The starting design is a nanobody (VHH) that sits against helices and neighbouring loops of a GCN5 family acetyltransferase from Actinomycetes. None of these binders has been made or tested, so all structures and outcomes are predictions.

Target sequence: MERRTPPKVTVRPYRPEDWDAIARIHDIARLDELRCSVGLEAFLTLAETHEEEGLFDGDLWVAEADDGTGEGPQVAGFAAFADAELTWLYVDPARYRQGIGRILLGQVLSADDSARIECTVLAGNDHARALYESAGFTVVETKTGKLAGNERFAATGHVMEWHRP

Starting design: QVQLVESGGGLVQAGGSLRLSCAASGIILSEDIMAWYRQDPGKQRALVARIVFEGVTSYDDSVKGRFTISRDNAKNTVHLQMNSLKPEDTAVYYCNALDLEEYENYWGQGTQVTVSS

A model of the two together, with the target as the first chain:
């Protein structure tokens, strides 16, 4: 068995120079998300959707991972939060299972003082649902409506809530 | 050096057809997300049609059923077949390639489509 040093992961506020990295992460991860849910026909880029869907309306956190290779920290994920709702959470698919999503959730939950925090996960996105459940979110409603960011498409989502102890 | 070159635009009467072509050099189009955008004077470019992996296509509602995006991997080209053209289809049309591996957007120079009533 090989022991490997896990990447060092830190979370910080978004900076404008992060745009290309978070757009790339979103666009790659969104394709995976849609393939298992609404379908690839519904794909739109972060550039096409971020303004209408309020990416910058509240807090926007960026996770950096440092693999120790001498290239320094690289953007590995992001999360957006506004009005007691986790509105965006994406991790670079090449970095799944490195705890990055959980670290981003931890930042969101600790930086806000709301008693209740909500998110919505597309039905079929079992990876994201499992991540939220591991952080203490529970499904409170499953509903069908219009896909956020591309309302020409129908989507089924699990509305989930987290409650501050 | 990546280059996208559009062709096939021009003047056509309403109800007519045009076929736009986008030829690429410096990249292999089959590995990218390809799209056609249009630009009206004073507005931002708007998505018209997209072709993603596995041949999946999508269209703006205003062109659905009239326009068809396709990819010819052997010729490294993307096409937009434009049928039943209307005066409101008049715009500059741009070919776009999104390379997710390097996260680069490439754009052609644009081709004018003018539909007369």
């Amino acid at each position: 068995m090989e022991r490997r040093t896990p990447p060092k992961v830190t979370v910080r506020p978004y900076r404008p120079e992060d745009w290309d990295a978070i757009a790339r992460i979103h666009d790659i991860a969104r394709l995976d998300e849609l393939r298992c849910s609404v379908g690839l026909e519904a794909f739109l880029t972060l550039a096409e959707t971020h303004e209408e869907e309020g990416l910058f309306d509240g807090d926007l956190w960026v996770a950096e991972a440092d693999d120790g290779t001498g290239e320094g920290p690289q953007v590995a994920g992001f999360a957006a939060f506004a009005d007691a709702e986790l509105t965006w959470l994406y991790v670079d698919p090449a970095r799944y299972r490195q705890g990055i999503g959980r670290i981003l959730l931890g930042q969101v939950l600790s930086a806000d003082d709301s008693a209740r925090i909500e998110c919505t996960v597309l039905a079929g996105n079992d990876h994201a649902r499992a991540l939220y459940e591991s952080a203490g979110f529970t499904v409170v409603e499953t509903k069908t409506g219009k896909l956020a960011g591309n309302e020409r498409f129908a989507a089924t989502g699990h509305v989930m809530e987290w409650h501050r102890p | 050096q990546v280059q996208l070159v559009e062709s096939g635009g021009g003047l056509v009467q309403a109800g007519g057809s045009l076929r736009l072509s986008c030829a690429a050099s410096g990249i292999i189009l089959s590995e990218d997300i390809m799209a056609w955008y249009r630009q009206d004077p004073g507005k931002q470019r708007a998505l018209v049609a997209r072709i993603v992996f596995e041949g999946v296509t999508s269209y703006d509602d205003s062109v659905k059923g009239r326009f068809t995006i396709s990819r010819d991997n052997a010729k490294n080209t993307v096409h937009l077949q434009m049928n039943s053209l209307k005066p409101e289809d008049t715009a500059v049309y741009y070919c776009n390639a999104l390379d997710l591996e390097e996260y680069e957007n490439y754009w052609g120079q644009g081709t004018q489509v003018t539909v007369s009533s």

Residues are numbered sequentially along each chain, with no antibody numbering scheme.

The binder's CDR2 loop supplies much of the interface. Its R50 forms a salt bridge with target E48, lies against target F43 and hydrogen-bonds to that residue's backbone. Binder V52, V56 and S58 cover target L40 and E41, while binder E54 pairs with target R35. Target R152 takes a backbone hydrogen bond from binder Y59 and a salt bridge from binder D61.

In CDR3, L100 rests on target I28, and Y103 lies across target A23, R24 and D27, hydrogen-bonding to the last. I33 in CDR1 touches target L31 and F43, and framework Y37 hydrogen-bonds to target E48.

## Variant 1: positions 55 and 58

Q: What does G55D+S58F do to the starting design?

A: The pair is predicted to be very harmful. Binder G55 has no lasting target contact and S58 rests on target E41, but the variant cannot be placed reliably. Phenylalanine may crowd the interface, or CDR2 may need its flexible glycine.

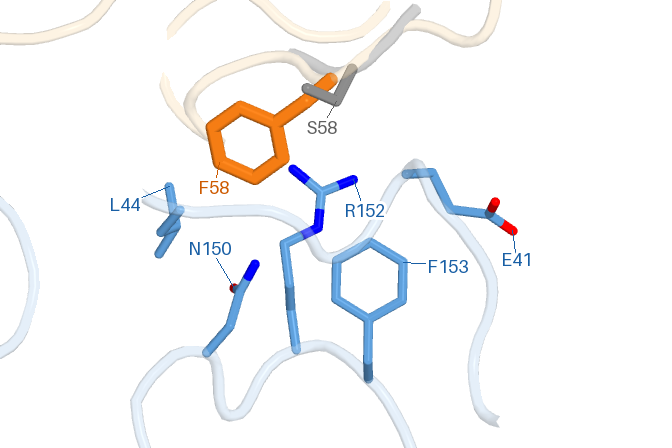
S58F is shown near target E41, L44 and R152, with the old side chain gray, the new one orange and target residues blue. The close-ups each come from a single predicted structure, whose polar contacts are dashed; a bond that most other predictions lack is treated as absent in the text.

## Variant 2: positions 53 and 59

Q: How does F53P+Y59E compare with the starting design?

A: Predicted affinity is higher, making this the best design so far. Proline gives up binder F53's faint contact with target L31 and L40, while neighbouring E54 settles against target L40. Binder E59 keeps the backbone hydrogen bond to target R152. Proline may shape the loop favorably, though neither replacement is tried alone.

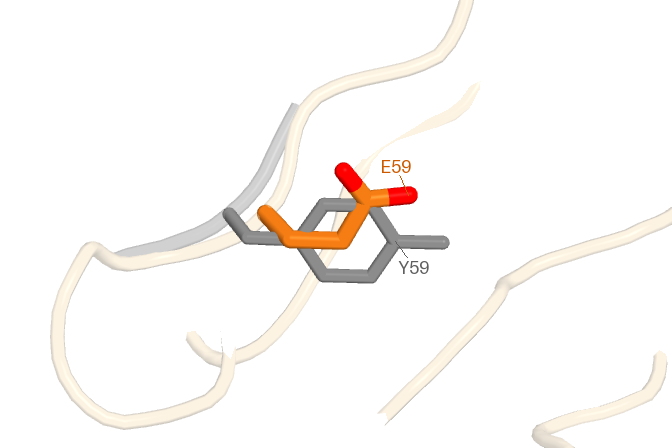
Binder Y59E is shown, with no target residue near enough to be drawn.

## Variant 3: positions 59 and 98

Q: What follows from E59Y+L98E, which restores a tyrosine and adds an acid to CDR3?

A: By the model, binding becomes far less likely, and no dependable pose emerges. Binder L98 grazes target D27 and T45. Since the starting design tolerates Y59, suspicion falls on losing this leucine, perhaps compounded by repulsion from target D27.

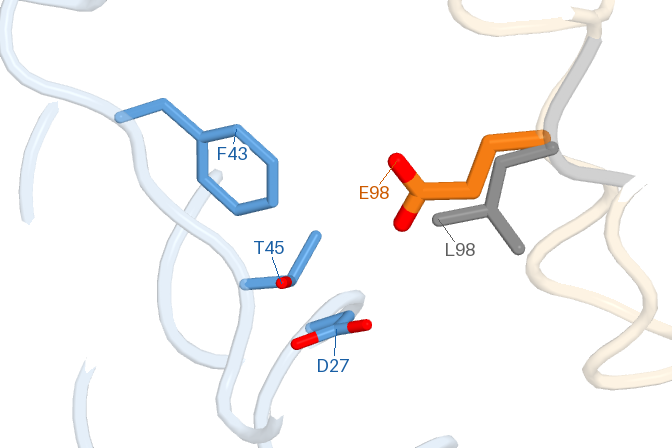
L98E is laid onto the earlier design's pose, beside target D27, F43 and T45.

## Variant 4: positions 52 and 98

Q: How does the interface respond to V52N+L98Y?

A: Predicted affinity is much lower. Binder V52 normally meets target L40, and L98 skims target D27 and T45, whereas the variant has no clear placement. Polar asparagine may suit the target's leucine poorly, and tyrosine may not fit where L98 does.

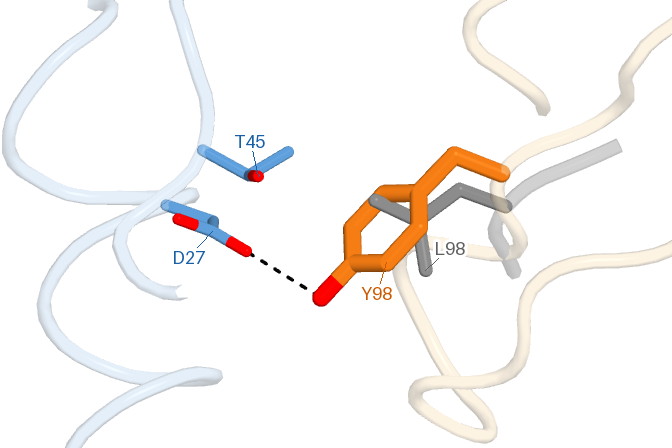
Binder L98Y appears with target D27 and T45.

## Variant 5: positions 50 and 100

Q: What happens when R50H+L100Y changes CDR2 and CDR3 together?

A: The predicted effect is very harmful, leaving no convincing complex. Histidine is shorter than arginine and mostly neutral, so it probably cannot reproduce binder R50's links to target F43 and E48. Tyrosine also adds bulk where binder L100 lightly meets target R24, D27, I28 and L31.

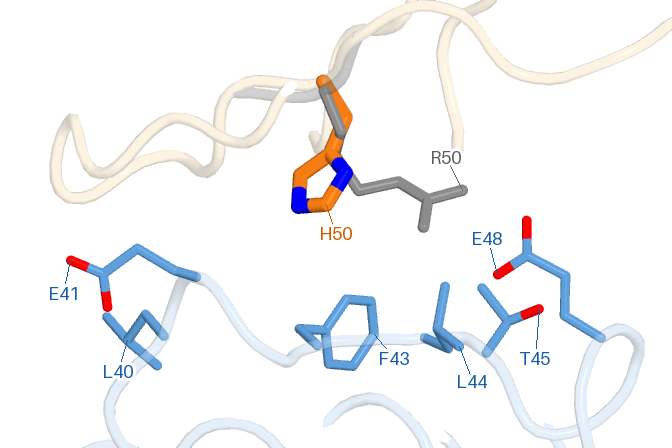
R50H is overlaid on the earlier pose, near target F43, T45 and E48.

## Variant 6: positions 50 and 98

Q: Where does R50Y+L98V leave the design?

A: It is far less likely to bind, by the model, and its placement is uncertain. Tyrosine lacks the charge that binder R50 offers target E48, and valine shortens the binder side chain beside target D27 and T45. Either could be responsible.

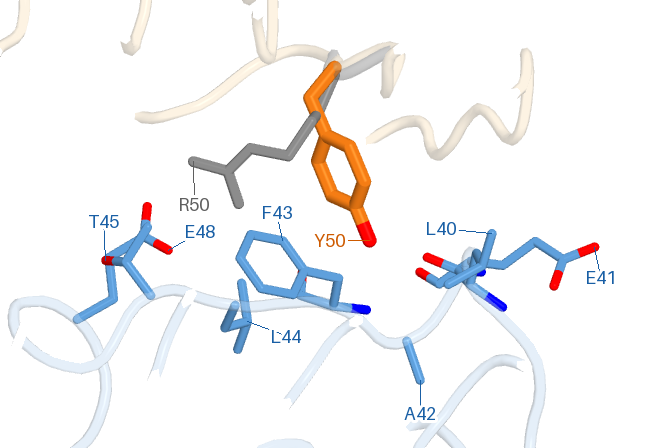
R50Y is set onto the earlier pose among target F43, L44 and E48.

## Variant 7: positions 58 and 103

Q: What is the effect of S58Y+Y103V, which adds one tyrosine and removes another?

A: The pair is predicted to be harmless but brings no gain, and it is not kept. The binder does sit differently. Its residue 58 moves from target E41 to I28, and its residue 103 leaves target A23, R24 and D27 for Y96, R97 and H127. The tie therefore does not show that the original pose tolerates either replacement.

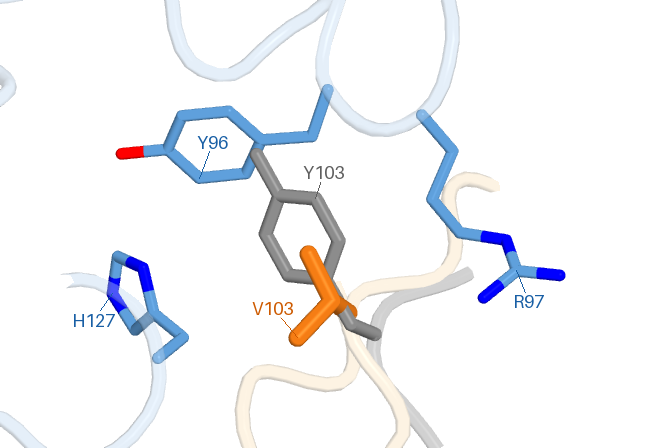
Y103V is shown by target Y96, R97 and H127, with the old binder laid onto the new pose.

## Variant 8: two arginines

Q: How does CDR3 fare with the positive charges of L98R+L100R?

A: Predicted affinity falls steeply, and the binder finds no settled position. Both binder leucines lie at the edge of target D27, which might seem to invite arginine. However, L100 also borders target I28 and L31, hydrophobic neighbours that plausibly disfavor a charge.

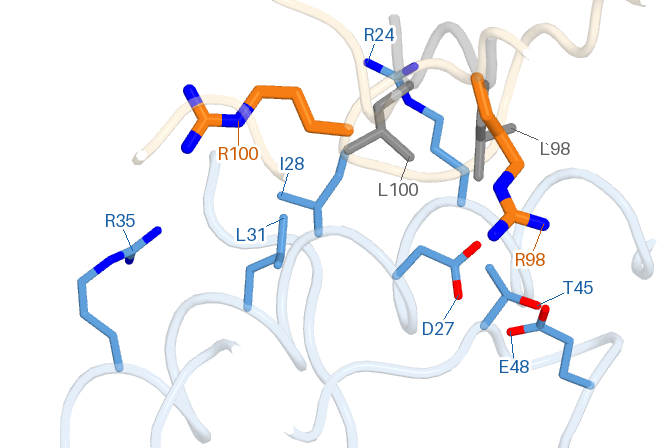
L98R+L100R is placed on the earlier pose, with target R24, D27, I28 and L31.

## Variant 9: positions 54 and 59

Q: What comes of E54D+E59P in CDR2?

A: These replacements are predicted to be helpful and are carried forward. The shorter binder D54 retains the salt bridge to target R35 and the contact with L40. Binder P59 only brushes target R152, and binder Y37 loses its hydrogen bond to target E48. Binder K64, though, is no longer close to target R152, and relief of that like-charge repulsion may outweigh the losses.

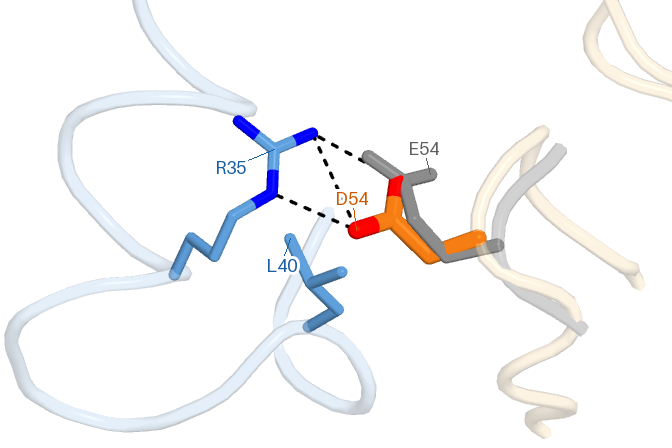
Binder E54D is shown beside target R35 and L40.

## Variant 10: asparagine and tyrosine

Q: How does L98N+L100Y compare with the new best design so far?

A: The model makes it much less likely to bind and gives no trustworthy pose. Before the change, binder L100 rests on target I28 and L98 grazes target D27 and T45. A bulky ring and a polar amide may be poor substitutes for the leucines' shape.

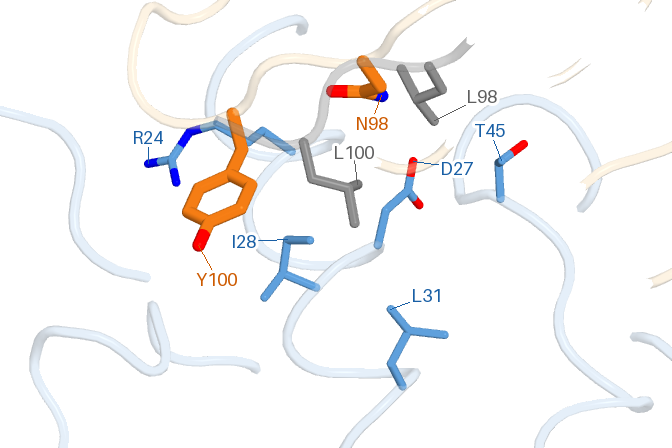
L98N+L100Y appears with target D27, I28, L31 and T45.

## Variant 11: positions 59 and 101

Q: Does P59A+E101D shift the prediction?

A: Predicted affinity is essentially unchanged, so the best design so far stays. Binder A59 regains the backbone hydrogen bond to target R152, but binder K64 again approaches that arginine, and the effects may cancel. Either acid at binder position 101 makes only glancing contact with target R24.

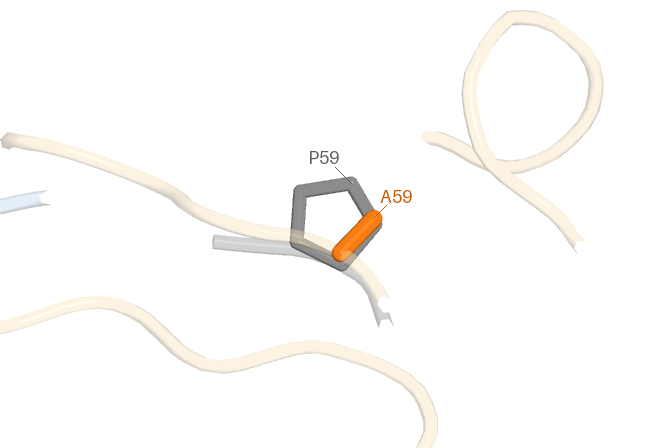
Binder P59A is shown, with no target residue within drawing distance.

## Variant 12: positions 56 and 58

Q: What do the larger side chains of V56Y+S58I bring?

A: They are predicted to be harmful. Binder Y56 still covers target L40 and E41, and I58 now touches both. Yet binder R50 loses its hydrogen bond to the target F43 backbone, and binder V52 loses target L40. The added bulk may displace these neighbours.

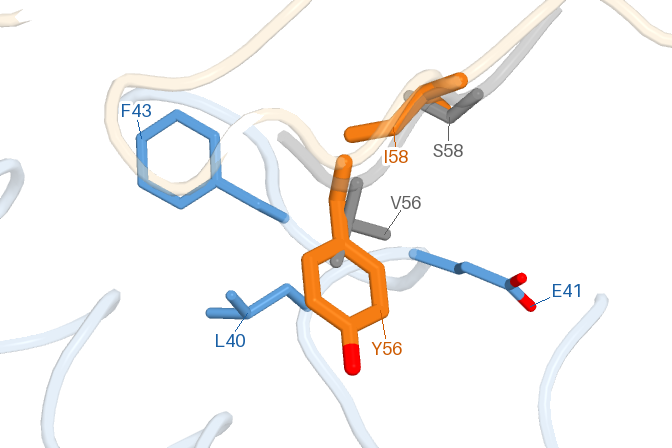
V56Y+S58I is shown against target L40, E41 and F43.

## Variant 13: positions 50 and 52

Q: How does the more hydrophobic R50W+V52L perform?

A: Its predicted affinity is far lower, with no reliable bound arrangement. Tryptophan cannot replace binder R50's salt bridge to target E48. Leucine may also overfill the space where binder V52 meets target L31 and L40.

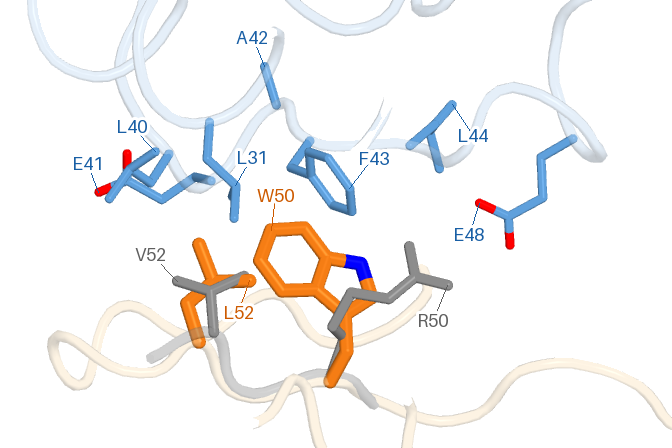
R50W+V52L is superimposed on the earlier pose, near target L31, L40, F43 and E48.

## Variant 14: positions 52 and 54

Q: What does CDR2 make of V52I+D54Y?

A: Binding is much less likely, by the model. Binder Y54 leans on target R35 without aspartate's salt bridge or its contact with target L40. Binder I52 keeps target L40 but loses L31, and binder L100 comes away from target I28. The missing charge pair is a plausible contributor, alongside looser packing.

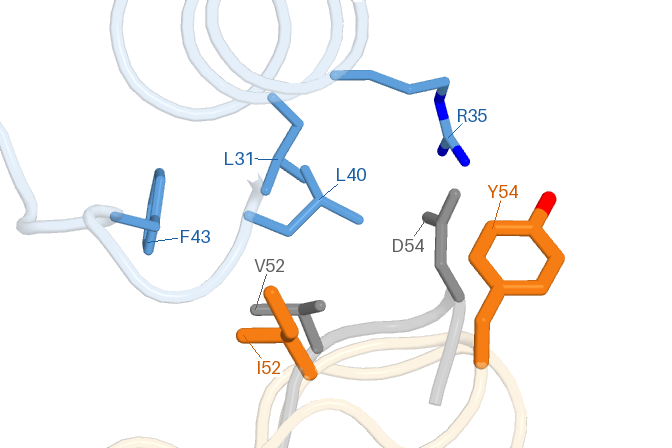
V52I+D54Y appears among target L31, R35, L40 and F43.

## Variant 15: two threonines

Q: What is the outcome of M34T+V56T?

A: Predicted affinity is lower. Binder position 34 has no persistent target contact either way, and T56 covers target L40 and E41 as valine does. Binder D54 loses its salt bridge to target R35, which may matter, but contacts at the replaced positions do not explain why.

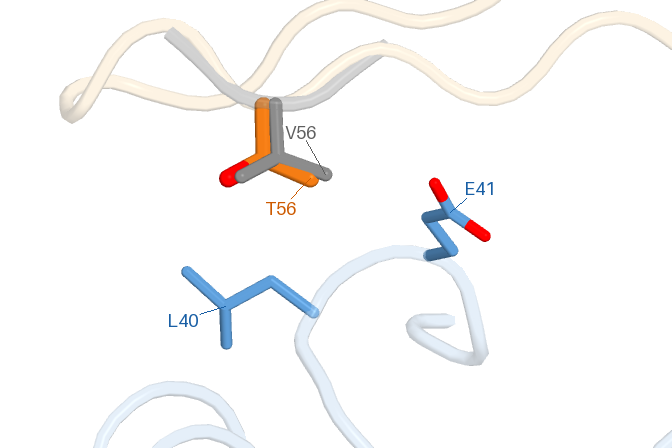
Binder V56T is shown with target L40 and E41.

## Variant 16: positions 32 and 58

Q: What is the outcome of D32A+S58T?

A: The variant is more likely to bind, by the model, and becomes the best design so far. Binder T58 keeps serine's contact with target E41 and adds a hydrogen bond to its backbone, although binder R50 no longer lies against target F43. Threonine's methyl group may help orient its hydroxyl. Binder position 32 makes no steady contact before or after, but could contribute indirectly.

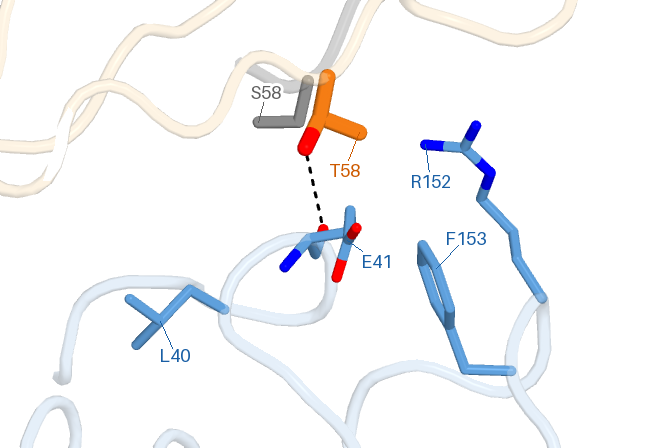
S58T is shown near target L40, E41, R152 and F153.

## Variant 17: two acids

Q: How does CDR3 fare with the negative charges of L98E+L100D?

A: The pair is predicted to be very harmful, and no credible pose remains. In the best design so far, binder L100 rests on target I28 and makes a backbone hydrogen bond to target R24, while binder L98 skims target D27 and T45. The acids remove hydrophobic surface and may be repelled by target D27.

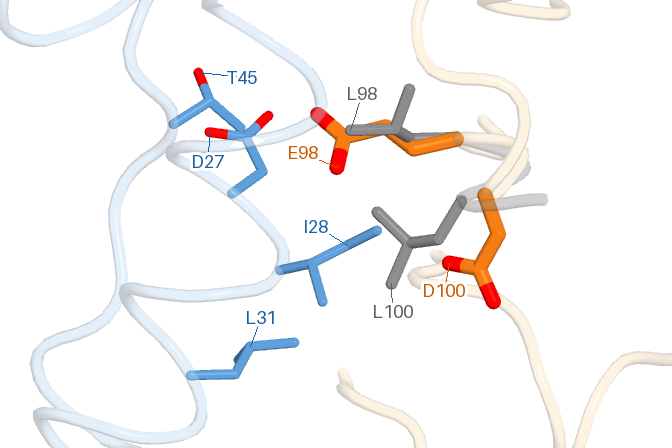
L98E+L100D is laid over the earlier pose, beside target D27, I28, L31 and T45.

## Variant 18: two isoleucines

Q: What happens with V56I+L100I, which keeps both positions aliphatic?

A: Predicted affinity drops sharply. Binder I56 still covers target L40 and E41, and binder I100 still meets target I28. However, the backbone hydrogen bond from position 100 to target R24 disappears, as does binder Y103's hydrogen bond to target D27. Branching nearer the backbone may shift CDR3, though V56I could share the blame.

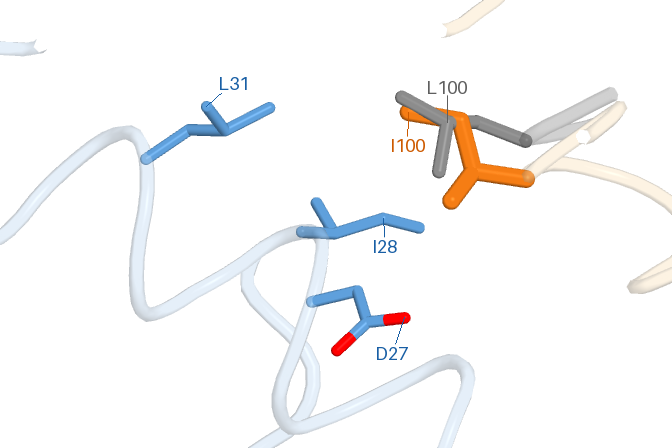
Binder L100I appears with target D27, I28 and L31.

## What the predictions favor

The best design overall is variant 16, which differs from the start by D32A+F53P+E54D+S58T+Y59P. Its predicted affinity is much higher, and its interface is modelled with confidence.

Final design: QVQLVESGGGLVQAGGSLRLSCAASGIILSEAIMAWYRQDPGKQRALVARIVPDGVTTPDDSVKGRFTISRDNAKNTVHLQMNSLKPEDTAVYYCNALDLEEYENYWGQGTQVTVSS

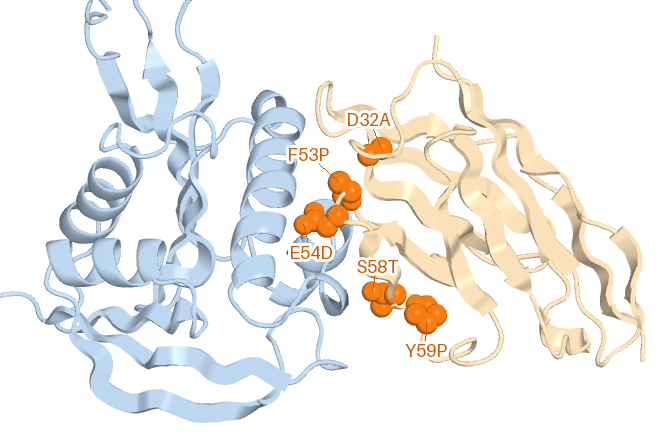
The whole final complex is shown with the target pale blue, the binder pale orange and side chains that differ from the start as orange spheres.

The predictions favor a binder that matches the target's charges: R50 for target E48, D54 for target R35, and D61 for target R152. In the final design, hydrogen bonds also link binder R50 to the target F43 backbone, binder Y37 to target E48, and the binder P59 backbone to target R152.

Around target L40 and E41, compact side chains do best. Binder V52 and V56 supply hydrophobic contact, and T58 offers a hydroxyl to the target backbone. In CDR3, the favored arrangement has L100 against target I28 and Y103 along target A23, R24 and D27. Binder L98 also seems worth keeping despite its slight contact, since every variant replacing it is predicted to be far worse.

The predictions argue against replacing binder R50, removing the acid at 54, enlarging 52 or 56, and exchanging either CDR3 leucine, even for a similar side chain. Because the replacements all come in pairs, these preferences are inferred from patterns and contacts, and each residue's own share remains uncertain.